Scientist: The target is a TPM domain-containing protein from Bacteroidota: MAEKLFSKADRDIIIGAIRNAEKKTSGEIQVHIENHCKGDVLDRAAEVFEKLKMHKTAQRNAVLFYLAVLDHKFAILGDAGINQVVPKDFWENIKEEMLVHFKTKAYTEGLRIGIEMSGKQLQQHFPYDHEGDINELPDEISFE

The starting antibody Fv, numbered sequentially along each chain, is: VH: QVQLQESGPGLVKPSETLSLTCTVSGFSLGGYALHWVRQAPGKGLEWLGVIFPNGRTSYNTPFTSRLTISVDTSKNQFSLKLSSVTAADTAVYYCARLDYDDEDHWGQGTLVTVSS VL: EIVLTQSPDFQSVTPKEKVTITCRASQSVYKFLHWYQQKPDQSPKLLIKHSKKQASGIPSRFSGSGSGTDFTLTINSLEAEDAATYYCQQAYDIPLTFGQGTKLEIK

The two are predicted to dock like this:
Amino acid sequence: MAEKLFSKADRDIIIGAIRNAEKKTSGEIQVHIENHCKGDVLDRAAEVFEKLKMHKTAQRNAVLFYLAVLDHKFAILGDAGINQVVPKDFWENIKEEMLVHFKTKAYTEGLRIGIEMSGKQLQQHFPYDHEGDINELPDEISFE
Amino acid sequence: QVQLQESGPGLVKPSETLSLTCTVSGFSLGGYALHWVRQAPGKGLEWLGVIFPNGRTSYNTPFTSRLTISVDTSKNQFSLKLSSVTAADTAVYYCARLDYDDEDHWGQGTLVTVSS
Amino acid sequence: EIVLTQSPDFQSVTPKEKVTITCRASQSVYKFLHWYQQKPDQSPKLLIKHSKKQASGIPSRFSGSGSGTDFTLTINSLEAEDAATYYCQQAYDIPLTFGQGTKLEIK
């Protein structure tokens, strides 16, 4: 179980990063972690996105951070509300920075940084709106 | 084909409100964050603030009490109002769309002088 | 607020020589650092985006490098038309900030 690779302290760091990022942006962030990704990483991430019902936010503004820890594969998948607004290379620098940490097995730090960067970058397109935003997705990490 | 053009008075008296308009073409105003940047004579570039597609604004800290950025999507315009100006507000004012995709887009700039 | 400090403030350079301008950020901006060229009485012109990627239409003699807090703009084989003021700018966090500028003159 991928869950065994992340202590309670590790999970608290990741969940804290999600909560902090969601204070900056109206985007809704979830993390999914598993050991192995059979096949294409984007296809698996899309499958997980649907299973977690992330496409059901009112603004189509969910973002999935997908990690297959032992396969060293990861993806960031934004819904239509995100993808229609952001530049086409929006995620590139964020993924590059996360990869630096993943290559040294610093998975928690890679996720924390990727989520923090995403919050600040999404804020420049979708700033948090105290009056209109509600948290529609759980902040807890999805494991398989 | 993306163009931004600043317009407004070149001379403003101290204590009055500086008011500028940026007219855009070649893109839909409501899809992008839109920025104001200024440059005092002989000085560097200073970011003033931004208006986002959802209508929210963010202002640089020294300007939070004096600056208002607003948008009129029906006219493809967004504007800047800076209240209680002093000689320190004399600058070239730029409007810009800063996406960093292939290029960003700046107006040509307009000099505003604050003088009695 | 993320403060960007450029070095040098001013440099007088012979044509054909290599020029290096540095930008140091007060905290990590990762690769969300851009470089602008500004000639007298003109708007800033984007040269380098995201630390190292050339903007559209920029000559190959301009290159950028760095990540985190330390960044470099390099002009290989300087040309007379490169006389300008150069600014770094971070777009990692709001407020967006610029370096103080580096004025480049031709000997």

Every structure and binding outcome here comes from computation rather than experiment.

How would you characterise the binding of the light F32L mutant?

Colleague: Predicted binding is greatly impaired. Light Phe32 lies against target Asn93, Met117 and Gln121, and with leucine the antibody cannot be placed reliably. The smaller, branched side chain probably cannot cover that surface as a flat ring does. The starting design remains the current lead.

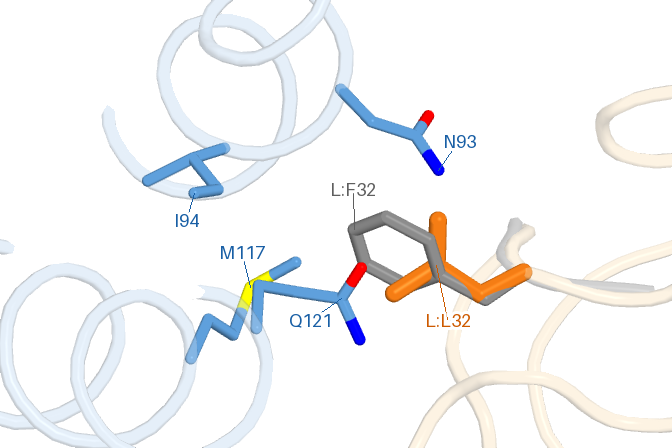
Light F32L beside target Asn93, Met117 and Gln121, with the old side chain gray, the new one orange and target residues blue. Throughout, dashed lines are the polar contacts of just the one model drawn; the description keeps to bonds found in a majority of the models.

Scientist: What is expected of light Y92Q relative to the current lead?

Colleague: Likely much weaker binding. Light Tyr92 rests on target Met117 and Lys120, while its backbone hydrogen-bonds to target Gln121 and Gln124. Glutamine gives no dependable complex. It has the same backbone groups, so the ring's packing may help hold them in position.

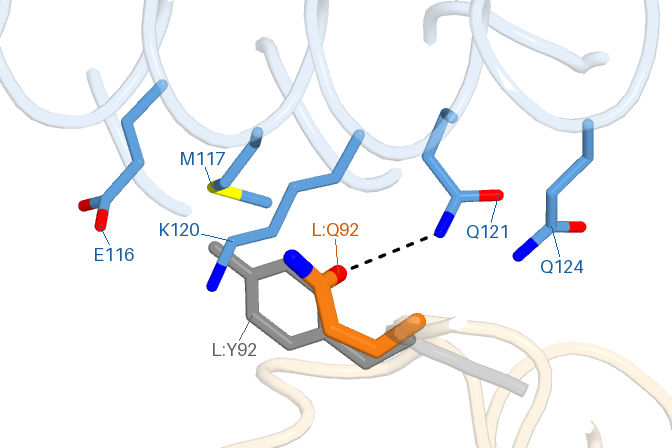
Light Y92Q with target Met117, Lys120, Gln121 and Gln124.

Scientist: True or false: light D93N/L96K strengthens binding.

Colleague: False; predicted binding gets far weaker, and the bound arrangement is uncertain. Light Asp93 forms a salt bridge with target Lys120, and light Leu96 grazes target Gln124. Removing a negative charge and adding a positive one near a lysine could both hurt, but this mutant cannot separate them.

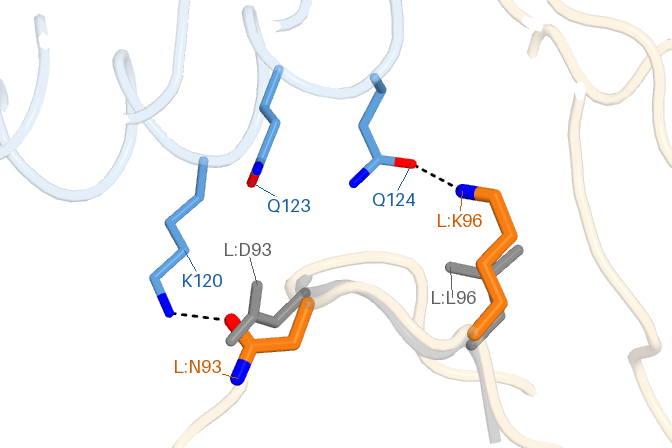
Light D93N/L96K with target Lys120, Gln123 and Gln124.

Scientist: Should light L96Q be considered a downgrade?

Colleague: Yes, a large predicted downgrade, with no trustworthy bound structure. The leucine's faint contact with target Gln124 doesn't explain that. This position usually lies where the heavy and light domains meet, so a polar residue may disturb the support beneath the loop.

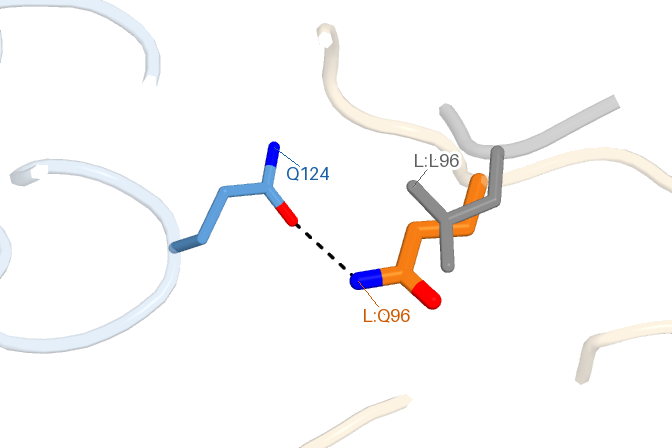
Light L96Q with target Gln124.

Scientist: Characterise the outcome of light I94V.

Colleague: Severely impaired binding is predicted. Light Ile94 presses against target Gln124, whereas valine, one carbon smaller, only brushes it and neighbouring Gln123. Heavy Arg56 gains a salt bridge to target Asp129, but that apparently cannot make up for the lost packing.

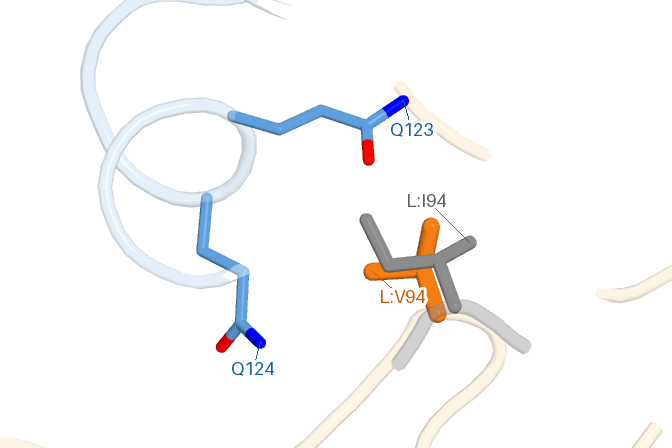
Light I94V with target Gln123 and Gln124.

Scientist: How is heavy A33V/D101G expected to compare with the current lead?

Colleague: Likely improved, so it becomes the current lead. Heavy Ala33 skims target Gln124, and valine also just reaches target His125. Heavy position 101 has only marginal contact with target Pro87, before and after. Elsewhere, heavy Phe52 gains packing against target His125, and heavy Arg56 a salt bridge to target Asp129. The heavy loops may settle more favorably, though neither substitution can be credited alone.

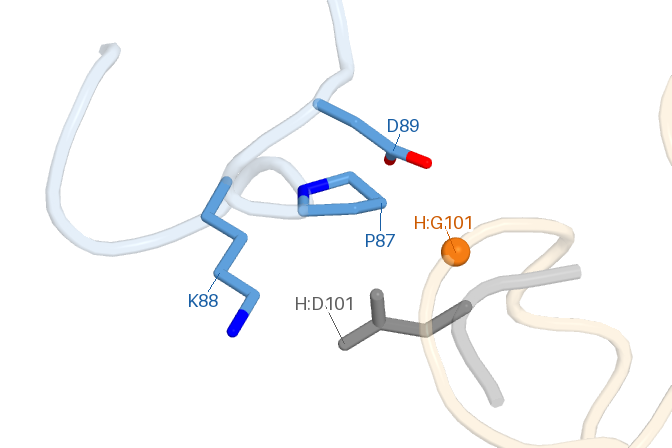
Heavy D101G with target Pro87, Lys88 and Asp89.

Scientist: True or false: adding heavy R56Y/light Y92V strengthens binding.

Colleague: False; modelled binding falls sharply, and no convincing complex emerges. Heavy Arg56 lies along target Pro127 and Asp129, and tyrosine cannot reproduce its salt bridge to that aspartate. The light substitution removes the ring that covers target Met117 and Lys120. Either loss could be responsible.

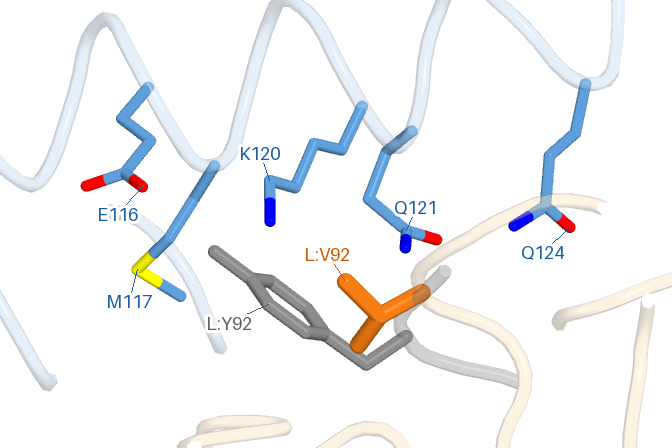
Light Y92V with target Met117, Lys120, Gln121 and Gln124.

Scientist: Is light Y92W a downgrade from the current lead?

Colleague: Yes, a steep one in the prediction. Tryptophan still contacts target Met117 and Lys120, but the backbone hydrogen bonds to target Gln121 and Gln124 disappear. Light Lys53 also loses its salt bridge to target Asp89. The bulkier ring probably displaces the loop, suggesting that being aromatic is not enough.

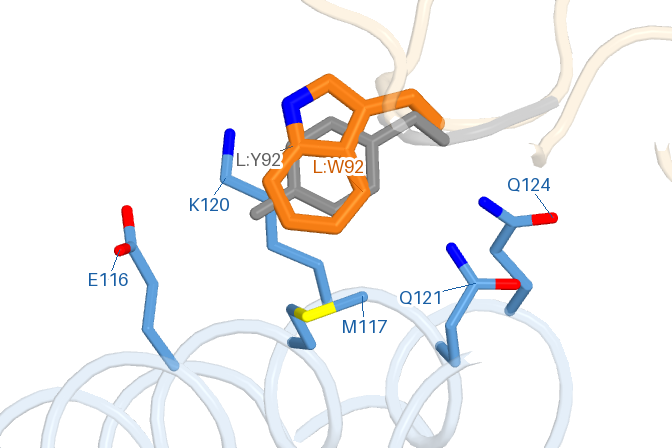
Light Y92W with target Met117, Lys120, Gln121 and Gln124.

Scientist: How would you describe binding with light D93S?

Colleague: Impaired, by prediction. The aspartate both nestles against target Lys120 and pairs with its charge, while serine offers it only a hydrogen bond. A neutral hydroxyl seems a poorer partner for this lysine.

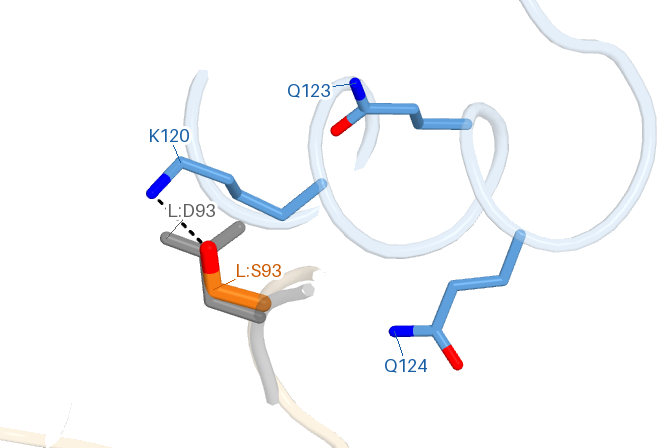
Light D93S with target Lys120, Gln123 and Gln124.

Scientist: Give the expected outcome of light Y30R/D93E relative to the current lead.

Colleague: Likely far weaker binding, without a well-defined complex. In the starting structure, light Tyr30 covers target Glu97, Ile113 and Met117, a partly hydrophobic patch that may suit arginine poorly. Glutamate keeps the charge of light Asp93, but its extra length could misalign the salt bridge to target Lys120. Their separate effects are unknown.

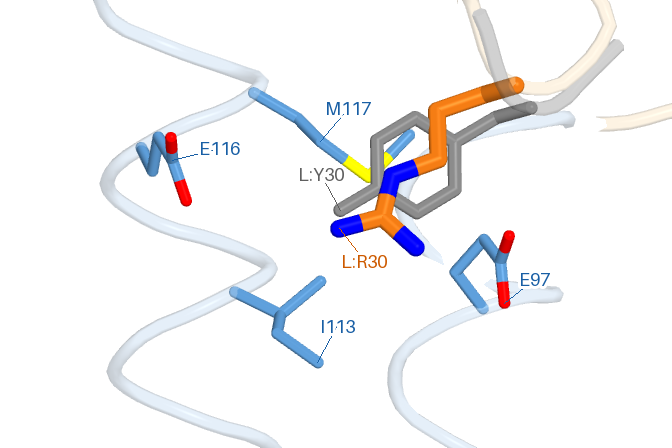
Light Y30R with target Glu97, Ile113, Glu116 and Met117.

Scientist: True or false: heavy Y32R strengthens binding.

Colleague: True, predicted binding improves, and this substitution joins heavy A33V/D101G in the current lead. Neither tyrosine nor arginine makes a persistent contact with the target here, so the contacts don't explain the gain.

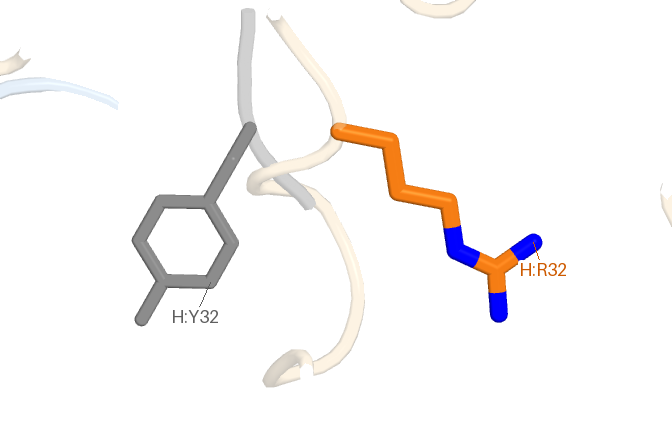
Heavy Y32R, with no target residue close enough to be drawn.

Scientist: Should we count heavy F52N as a downgrade?

Colleague: No, a predicted upgrade, and it is carried forward. Phenylalanine sits against target Gln124, His125 and Pro127; asparagine instead hydrogen-bonds to the backbone of that histidine. Heavy Val33 now packs against target His125, and heavy Arg56 gains packing with target Pro127 and a hydrogen bond to its backbone. The smaller polar residue may satisfy an exposed backbone group while letting its neighbours approach.

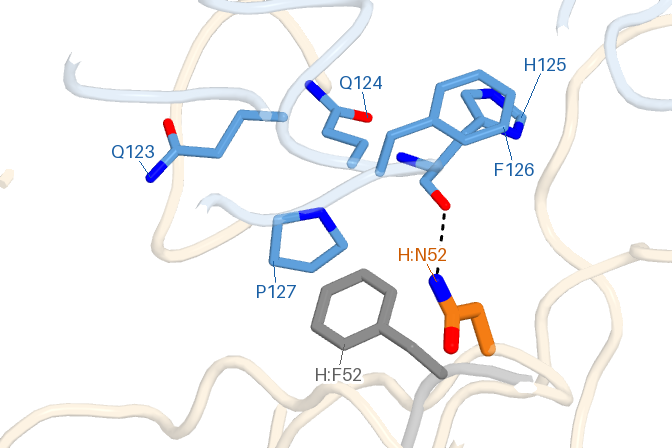
Heavy F52N with target Gln124, His125 and Pro127.

Scientist: Characterise binding with light Y92E.

Colleague: It is predicted to be impaired, so the tyrosine stays. Glutamate keeps the packing against target Lys120, adds a salt bridge to it, and retains the backbone hydrogen bond to target Gln121. However, the contact with target Met117 and the bond to target Gln124 are gone. Charge pairing seems to compensate only partly for the tyrosine's fit.

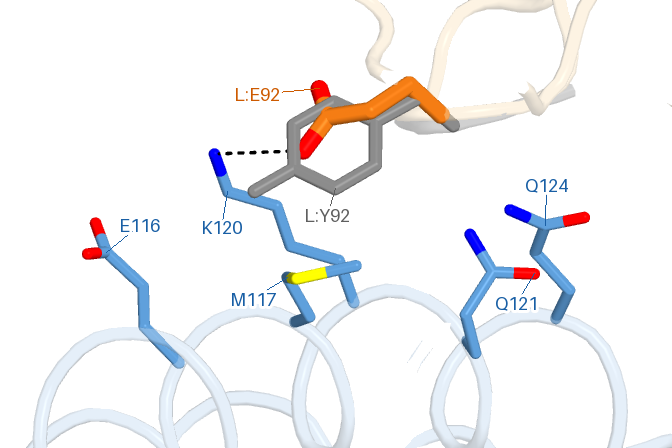
Light Y92E with target Met117, Lys120, Gln121 and Gln124.

Scientist: What is expected of heavy D99I against the current lead?

Colleague: Likely comparable binding, so the substitution is not kept. Aspartate and isoleucine both scarcely reach target Pro87. Heavy Tyr100 gains packing against that proline, without an evident net benefit.

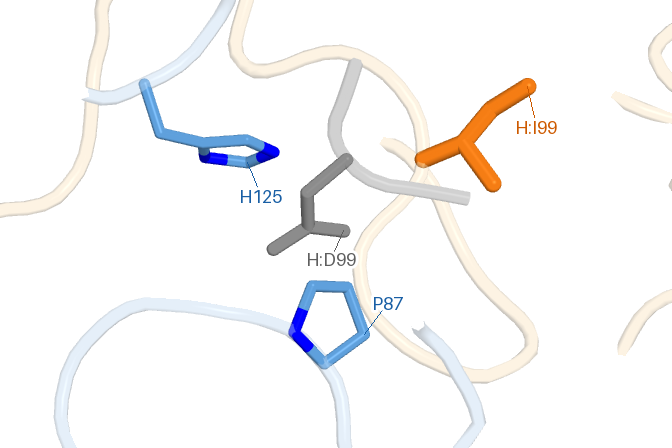
Heavy D99I with target Pro87 and His125.

Scientist: Which design comes out best overall?

Colleague: The one carrying heavy Y32R/A33V/F52N/D101G with the light chain unchanged, which is predicted to bind far better than the start. Its sequence is: VH: QVQLQESGPGLVKPSETLSLTCTVSGFSLGGRVLHWVRQAPGKGLEWLGVINPNGRTSYNTPFTSRLTISVDTSKNQFSLKLSSVTAADTAVYYCARLDYGDEDHWGQGTLVTVSS VL: EIVLTQSPDFQSVTPKEKVTITCRASQSVYKFLHWYQQKPDQSPKLLIKHSKKQASGIPSRFSGSGSGTDFTLTINSLEAEDAATYYCQQAYDIPLTFGQGTKLEIK

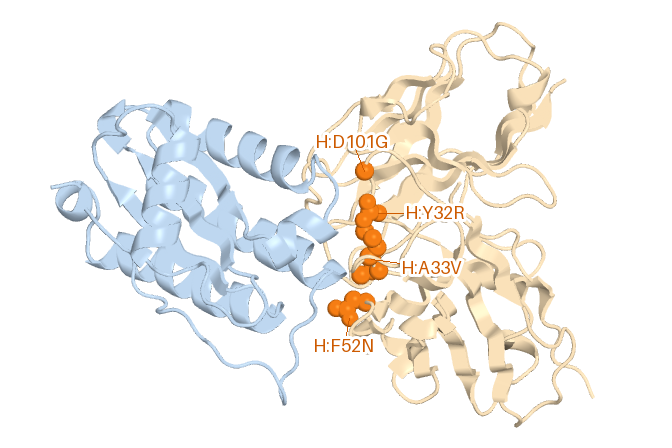
The whole final complex, with the target pale blue, the binder pale orange and side chains that differ from the start as orange spheres.

Scientist: What does this target want from a binder?

Colleague: On the target helix bearing Met117, Lys120, Gln121 and Gln124, the predictions favor closely fitted light-chain residues. Light Tyr30, Phe32 and Tyr92 surround the methionine with rings, light Asp93 pairs with the lysine, and the backbones of light Ala91 and Tyr92 hydrogen-bond to both glutamines. Light Ile94 supplies the bulk to reach target Gln123 and Gln124.

At the end of that helix and beyond, they favor compact heavy Val33 against target His125, and small, polar heavy Asn52 bonding to its backbone. Positively charged heavy Arg56 meets target Asp129 and Asp133. Heavy Arg32 is favored for unclear reasons, and heavy Gly101 is assessed only together with Val33.

The predictions argue against shrinking light Phe32 or Ile94, replacing light Tyr92 even with a larger ring, neutralising light Asp93, or making light Leu96 polar.